# Reading a minibinder's interface with a uracil DNA glycosylase superfamily protein

A tryptophan on a loop, with acidic residues close by in the sequence, is the landmark of this site on a uracil DNA glycosylase superfamily protein from Prevotellaceae. Another loop offers a run of tyrosine, histidine, serine, threonine and glycine. The binder is a helical miniprotein of 78 residues.

Target sequence: MKHVTFKPWIGENYQTGGIFAKKILVIGESFYCSEEEAVETLTDKVVSDYLAIRNGEPRDNNGGWTNTYLKFERSLKGNETTPEDSLKIWNSIAFYNYLQVPMSGARESGSIIDYKNAEEAFFEVINELHPDLIIVWGVGKLFNNLPNDNWKWGEPLEFDGWPVKNGYYQLKNGKEVRCIAVYHPSTGYQWDWWNKVIESLL

Starting design: VTEQEAKELAEEISENYKPYIPPAIKPNFFEAAEEMRAFFSGEDKGMHTEQDVDYMYDNLLDLRDAAKAKREEAEAAQ

Modelled complex:
Amino acid sequence: MKHVTFKPWIGENYQTGGIFAKKILVIGESFYCSEEEAVETLTDKVVSDYLAIRNGEPRDNNGGWTNTYLKFERSLKGNETTPEDSLKIWNSIAFYNYLQVPMSGARESGSIIDYKNAEEAFFEVINELHPDLIIVWGVGKLFNNLPNDNWKWGEPLEFDGWPVKNGYYQLKNGKEVRCIAVYHPSTGYQWDWWNKVIESLL
Amino acid sequence: VTEQEAKELAEEISENYKPYIPPAIKPNFFEAAEEMRAFFSGEDKGMHTEQDVDYMYDNLLDLRDAAKAKREEAEAAQ
Repeated sequence: MKHVTFKPWIGENYQTGGIFAKKILVIGESFYCSEEEAVETLTDKVVSDYLAIRNGEPRDNNGGWTNTYLKFERSLKGNETTPEDSLKIWNSIAFYNYLQVPMSGARESGSIIDYKNAEEAFFEVINELHPDLIIVWGVGKLFNNLPNDNWKWGEPLEFDGWPVKNGYYQLKNGKEVRCIAVYHPSTGYQWDWWNKVIESLL
Repeated sequence: VTEQEAKELAEEISENYKPYIPPAIKPNFFEAAEEMRAFFSGEDKGMHTEQDVDYMYDNLLDLRDAAKAKREEAEAAQ
């Protein structure tokens, strides 16, 4: 992957879909870190640190950032998760952040140029990983700024009368991959509701 | 996001769109709005970063846009 700065997390059971029996690629927006922290292995470090924290191992003392990963994995399981559940889930999926530059005090959010510069990496990732489903964290900031190339809108989806943004990317191997947007799995993310959405599409 | 922007968005949703948000989704609105308020008042005790609050705000923007579309549908059906 020539244009990828932060290598994707690829769960050891991703290729079989692990416990989901489907290849799920999860896409977040960006890392908020210093330039010194912005190394090629950052995604692996973040996910590994999350899993270590879940298992009771000491790491950084700020646990707030783990809530995003925890709420999202609950939406894959459909219930509260144990540390063992966390390991099985994250070993079953792939994850990376779309923006190929770190966000810092000088960059509070991605620019139009940052999003444009991330497009080649995005197509390298999806064409290498061949997911069965792409789940994107955030509608207005991330999903609406993903590339328009090889894209088509899906039929409107609703759950409980509420819309879920969705469409498809055409892969080089001829596969068509559904891509959906969930809300960002921070505060305000109803993981039990999103579980119903995700399960219906697996 | 600024405190004023966060307050204005929460008020806009509450005043204009709450009836169009299904009960299953309403906790999203109340949780995000309260956490942003607590952050700007200092009541969150440092639990959230500025980036966390930006994501809460973005979730409310997404919710507002969907609720606005639902309101427009309901008004057109009258």

Every structure and outcome here is computed, by comparing predicted interfaces, and none is measured. Each mutant edits the running best binder, initially the starting design.

## 1. N59Y/K70N

Binder N59 hydrogen-bonds to the backbone of target H184, while K70 meets target E158, G161 and W162. Would you expect N59Y/K70N to loosen the binder's hold?

Yes, the predicted hold loosens greatly. The mutant cannot be placed reliably on the target, so no contacts show which edit is responsible.

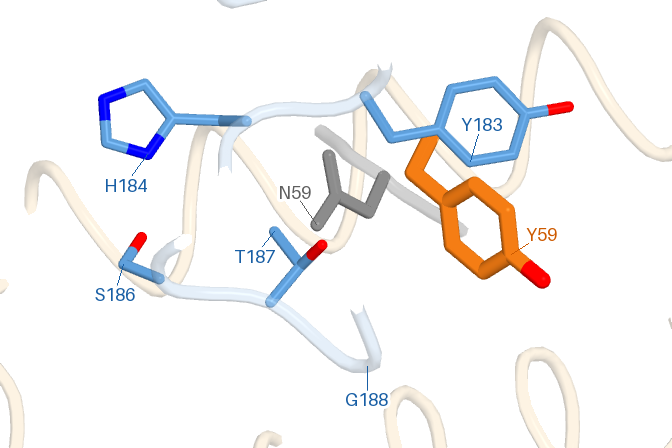
N59Y, with the old side chain in gray and the new in orange, is shown beside target Y183, H184, S186 and T187 in blue. Each close-up shows one of several predicted models, with close polar atoms joined by dashes; the text counts only contacts that most of the models share.

## 2. I25Y/E50S

Binder I25, in helix 2, rests against target W162 and W193, while E50 has no lasting partner. How does I25Y/E50S alter recognition of the target?

Predicted recognition is about the same, and the edits are left behind. The tyrosine also reaches target Y183 and W194, but binder D58 loses a salt bridge and D62 its backbone bonds, which may offset the added packing.

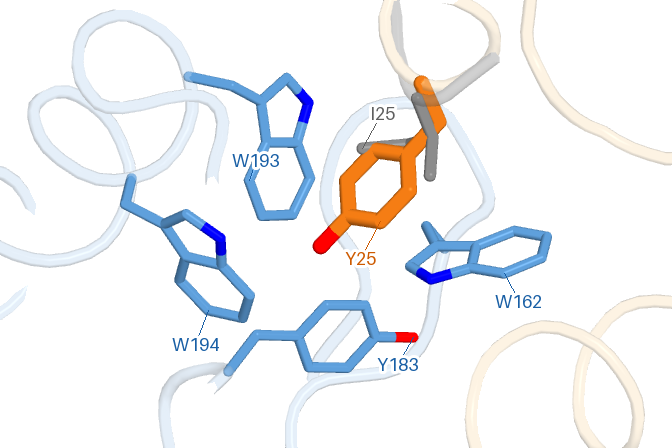
I25Y is shown with target W162, Y183, W193 and W194.

## 3. Y55L/L63W

In helix 3, binder Y55 lies against target H184, and L63 grazes target W162 and Y183. Is Y55L/L63W at least as good as the running best?

No, it is predicted to fall short. The leucine contacts target H184 and S186, but the tryptophan only brushes Y183. Helix 2 loses contacts with target Q190 and T187, suggesting that the pair shifts how the binder sits.

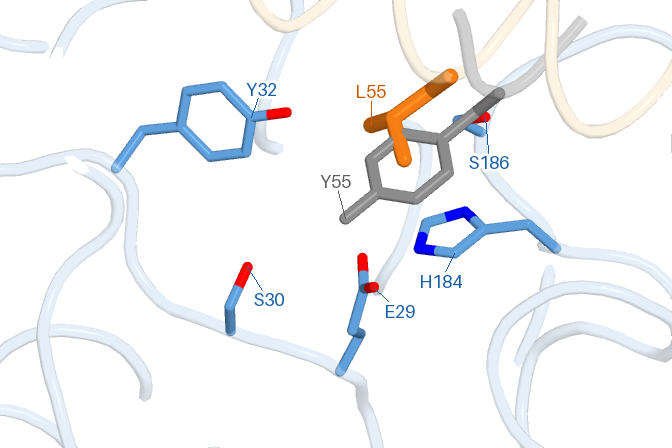
Y55L is shown with target E29, Y32, H184 and S186.

## 4. N59F/L63Y

Binder N59 bonds to the target's H184 backbone, and L63 skims W162 and Y183. Will N59F/L63Y let the binder engage more strongly?

No, less strongly in the prediction. The phenylalanine meets target Y183 and T187, and the tyrosine meets W162. Phenylalanine cannot replace the amide's hydrogen bond, a plausible cost, though either edit could contribute.

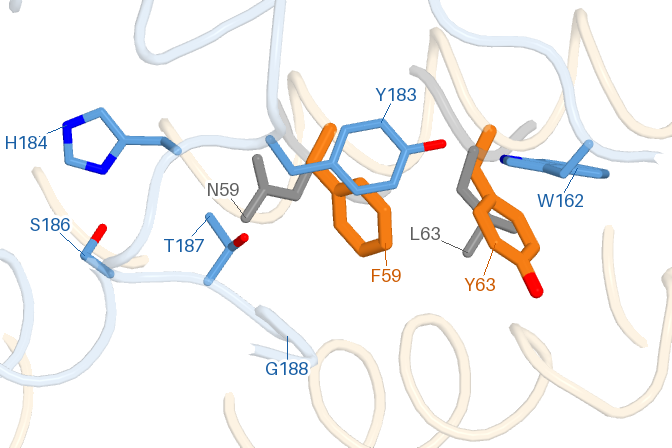
N59F and L63Y are shown with target W162, Y183, H184 and T187.

## 5. N59S/A67K

Binder N59 sits against target H184, and A67, further along helix 3, against W162. Is N59S/A67K bad news for binding?

Yes, the prediction is very bad news, and no dependable bound arrangement emerges. Serine may be too short or lysine too bulky, but this pair cannot separate those possibilities.

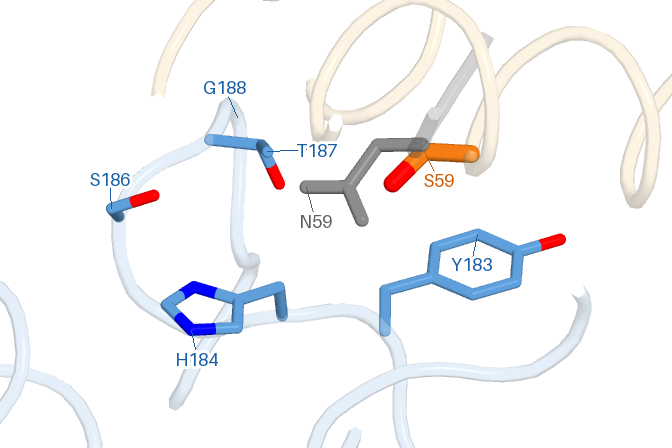
N59S is shown with target Y183, H184, S186 and T187.

## 6. A67I

Binder A67 presents just a methyl group to target W162. Would you expect A67I alone to loosen the hold?

Yes, the modelled hold is far looser. Isoleucine still touches W162, and binder L63 joins it, so lost contacts are not the explanation. A branched side chain may keep the helix from settling close to the ring.

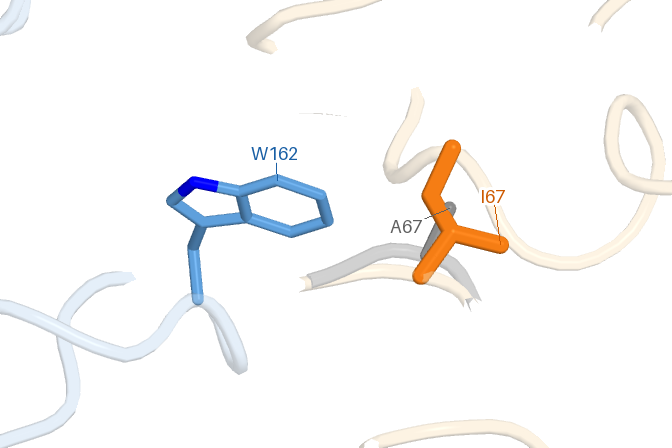
A67I is shown with target W162.

## 7. N28D/N59Q

Binder N28 and N59 hydrogen-bond to the target backbone at Q190 and H184, respectively. How does N28D/N59Q alter recognition?

Predicted recognition worsens sharply. Aspartate keeps the old contacts, while the longer glutamine trades H184 for target Y183 and a bond to T187. That trade may be costly, as may the added negative charge.

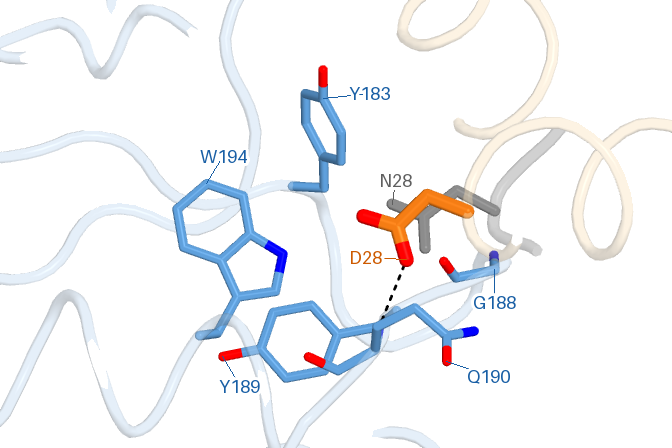
N28D is shown with target G188, Y189 and Q190.

## 8. E35A

Binder E35, in helix 2, leans on target T187. Does E35A clear the bar set by the running best?

Yes, it is predicted to surpass it by far, and it becomes the running best. Alanine keeps the T187 contact, although binder N28 lets go of target Q190. With no contact gained, the likely benefit is removing a carboxylate that is costly to shield from water without a positive partner.

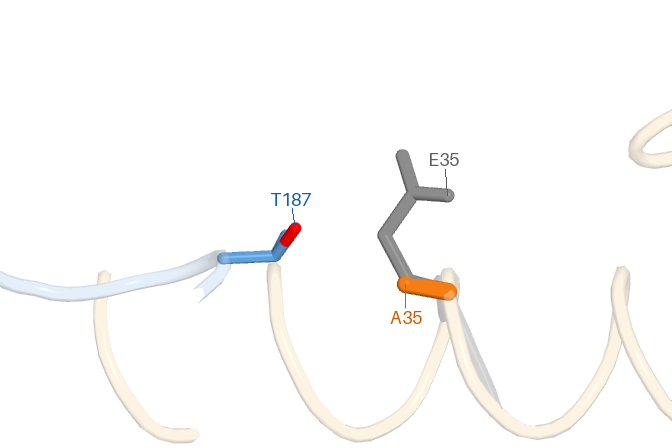
E35A is shown with target T187.

## 9. K70I

Binder K70, late in helix 3, forms a salt bridge with target E158 and bonds to the G161 backbone. Will K70I let the binder engage more strongly?

No, about as strongly in the prediction, so lysine stays. Isoleucine gives up both polar links and lies against target W162, where hydrophobic packing may compensate.

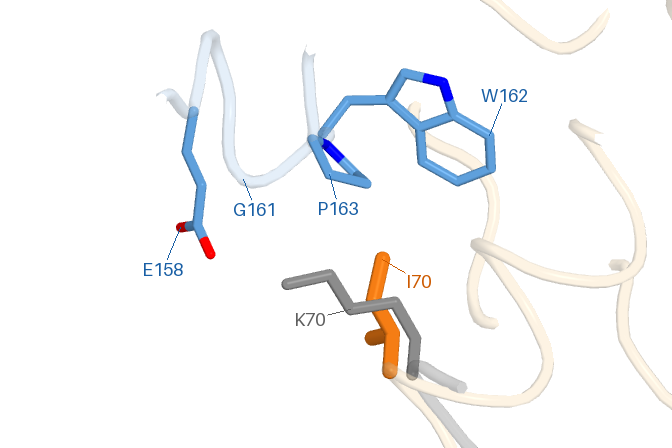
K70I is shown with target E158, G161, W162 and P163.

## 10. A32Y

Binder A32, in helix 2, only just reaches target T187. Is A32Y bad news for binding?

Yes, predicted binding suffers greatly. The new ring presses on target T187 and G188, while binder N59 loses a bond to target S186, and P27 and N28 lose packing on the same loop. The large, rigid ring probably displaces its neighbours.

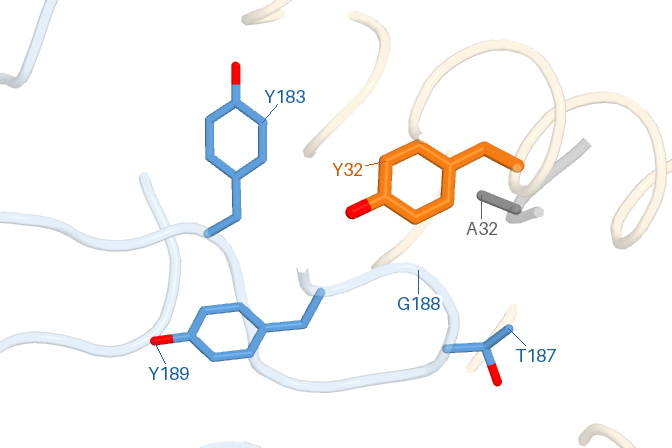
A32Y is shown with target Y183, T187, G188 and Y189.

## 11. A32L

Given binder A32's faint contact with target T187, would you expect A32L to loosen the hold?

No, the computed hold is essentially unchanged, and alanine stays. Leucine meets target G188, and helix 2 gains some contacts while shedding others. The position seems to accommodate leucine more easily than tyrosine, without profiting from it.

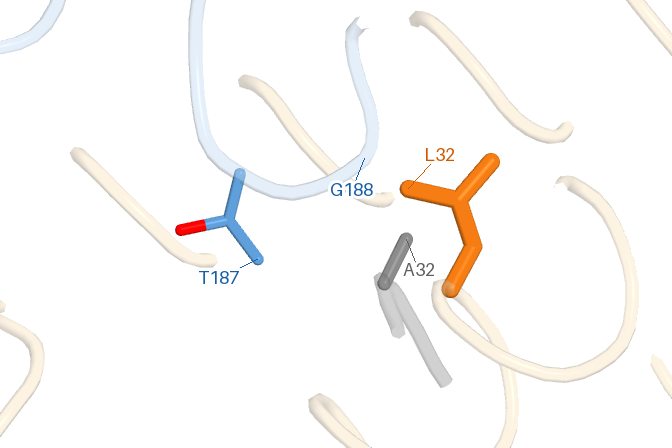
A32L is shown with target T187 and G188.

## 12. D62W

Binder D62, midway along helix 3, contacts target V139 and Y183 and bonds to the G140 backbone. How does D62W alter recognition?

Modelled recognition becomes much worse. Tryptophan spreads onto target W162, P163 and K165 as well, but loses the backbone bond. Broader contact apparently cannot replace a small, well-placed hydrogen-bond acceptor.

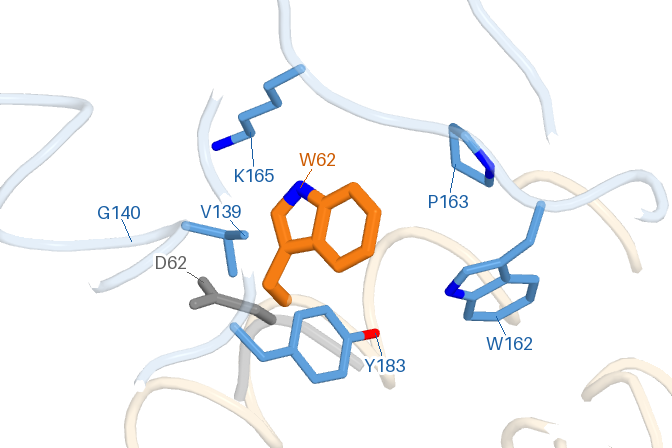
D62W is shown with target V139, G140, W162 and Y183.

## 13. P27K/D58T

Binder P27, in helix 2, touches target Q190, and D58, in helix 3, touches target K141. Does P27K/D58T at least match the running best?

Yes, it is predicted to surpass it, and both edits join E35A in the running best. Each position keeps its partner, while binder I21 gains target W162, and N28 and E31 bond to target G188 and Q190. Helix 2 may sit better, but neither edit can be credited alone.

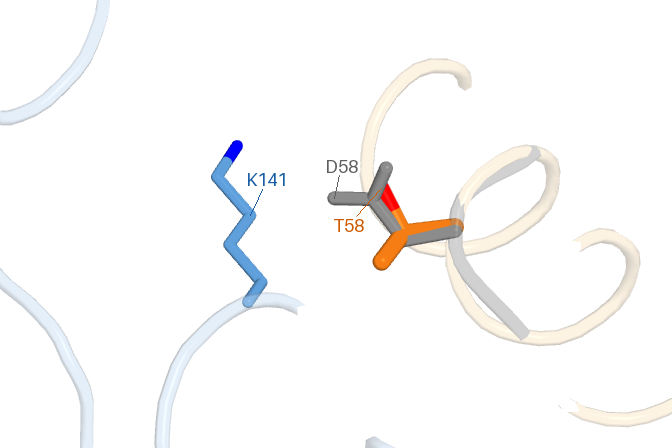
D58T is shown with target K141.

## 14. Y55N/L63M

Binder Y55 bonds to target E29 and rests among target Y32, K141 and H184, while L63 grazes target W162 and Y183. Will Y55N/L63M strengthen engagement?

No, predicted engagement is about as strong, and neither edit is kept. Asparagine hydrogen-bonds to target H184 and methionine settles against Y183, perhaps making up for the ring's lost contacts.

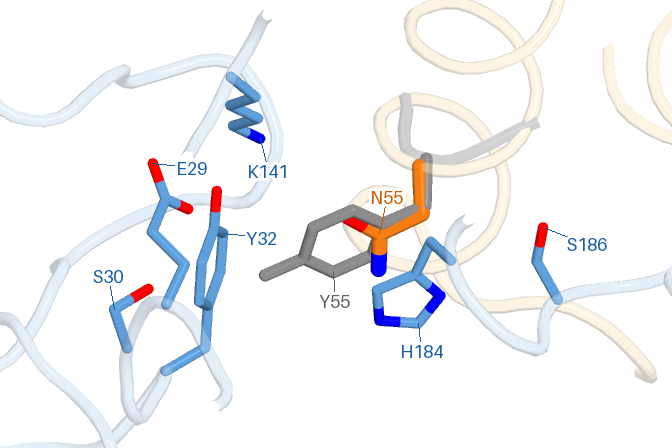
Y55N is shown with target E29, Y32, K141 and H184.

## 15. H48L

From a binder loop, H48 hydrogen-bonds to target T187. Is H48L bad news for binding?

No, the prediction is neither good nor bad, and histidine stays. Leucine scarcely reaches T187, which suggests that the bond adds little, perhaps because water can replace it.

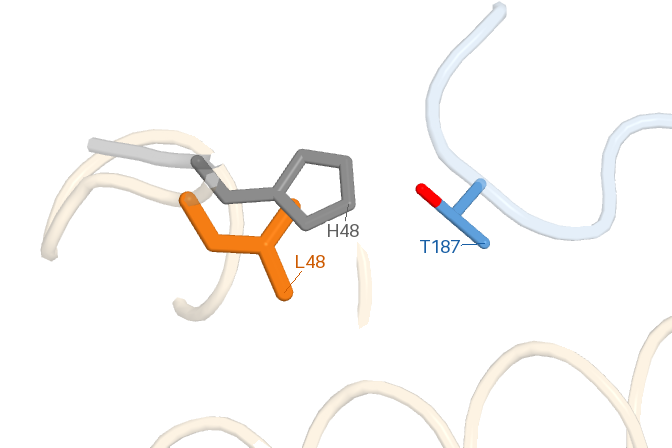
H48L is shown with target T187.

## 16. N28S

Binder N28 nestles against target G188 and bonds to its backbone. Would you expect N28S to loosen the hold?

No, the modelled hold is about the same, and asparagine stays. Serine loses the packing but preserves the hydrogen bond, so a small hydroxyl seems sufficient here.

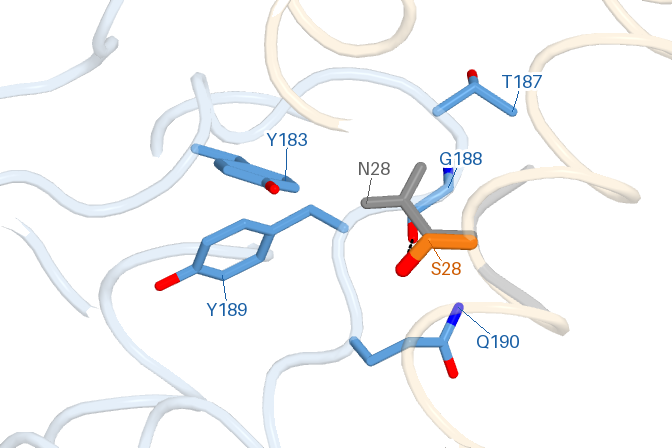
N28S is shown with target T187, G188, Y189 and Q190.

## 17. A24G/K70T

Binder A24 touches target W193, while K70 pairs with target E158, bonds to G161 and lies along W162. How does A24G/K70T alter recognition?

Predicted recognition worsens greatly. Both new residues make only glancing contacts. Glycine may destabilise helix 2, and threonine lacks the W162 packing that isoleucine offers, so either could be responsible.

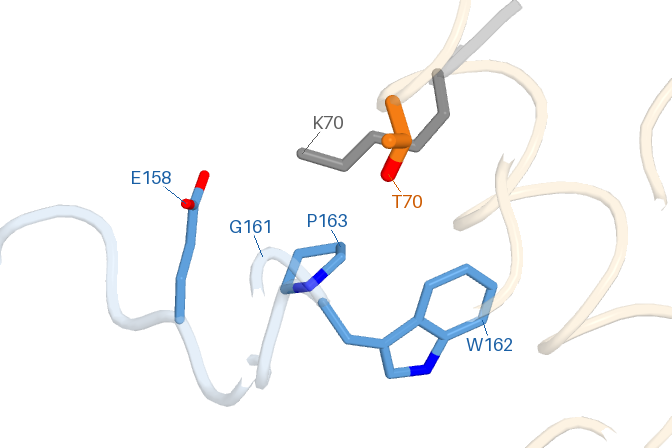
K70T is shown with target E158, G161, W162 and P163.

## 18. E31N/K70M

Binder E31 touches target G188 and bonds to Q190, while K70 engages target E158, G161 and W162. Does E31N/K70M measure up to the running best?

No, it is predicted to fall far short. Methionine keeps only the W162 contact, and the shorter asparagine hardly reaches the target. Since K70I is tolerated in an earlier background, suspicion leans toward E31N, though no mutant isolates it.

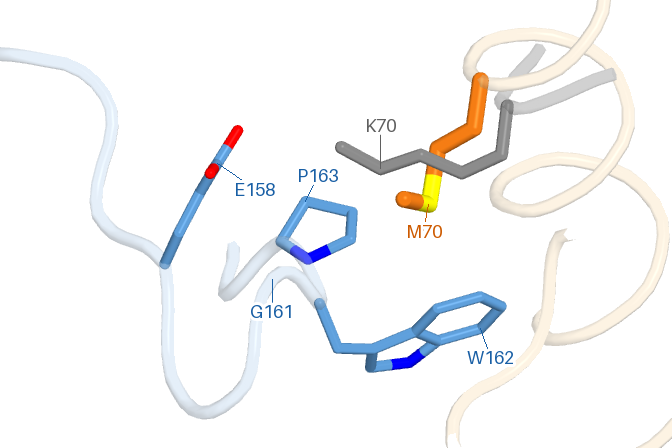
K70M is shown with target E158, G161, W162 and P163.

## What does this target want from a binder?

The best design overall is E35A/P27K/D58T, predicted to bind far better than the start.

Final sequence: VTEQEAKELAEEISENYKPYIPPAIKKNFFEAAEAMRAFFSGEDKGMHTEQDVDYMYTNLLDLRDAAKAKREEAEAAQ

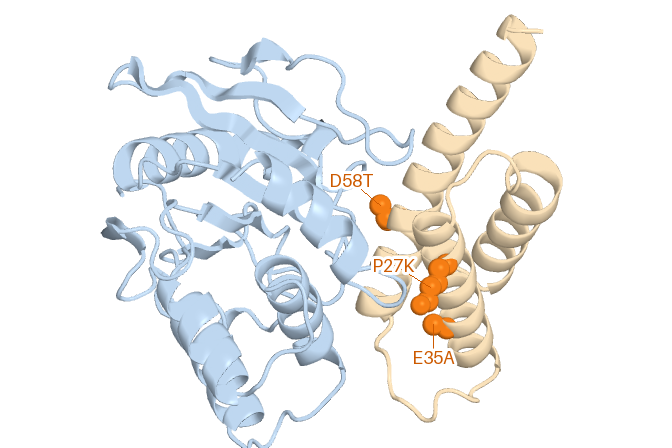
The final complex has the target in pale blue and the binder in pale orange, with side chains that differ from the start as orange spheres.

The predictions favor a binder that surrounds target W162, here with I21, P22, I25, A66, A67 and K70, and follows the target loop from Y183 to Q190. Single edits give the clearest preferences: alanine over glutamate at binder position 35, facing target T187; alanine over isoleucine at 67, facing W162; and aspartate over tryptophan at 62, facing the G140 backbone. Binder position 32 accepts alanine or leucine, and 70 accepts lysine or isoleucine.

Paired edits give softer guidance. The predictions favor binder K27 with T58, and retaining A24, E31 and N59. Every mutant that replaces N59 fares worse, though each carries a second edit. Binder positions 25, 28, 48, 50, 55 and 63 tolerate some changes without gain.

What the predictions discourage most clearly is tyrosine at binder position 32, bulk at 62 or 67, and glutamate at 35. They favor compact side chains where the helices approach the target closely, and polar groups that reach its loop backbones.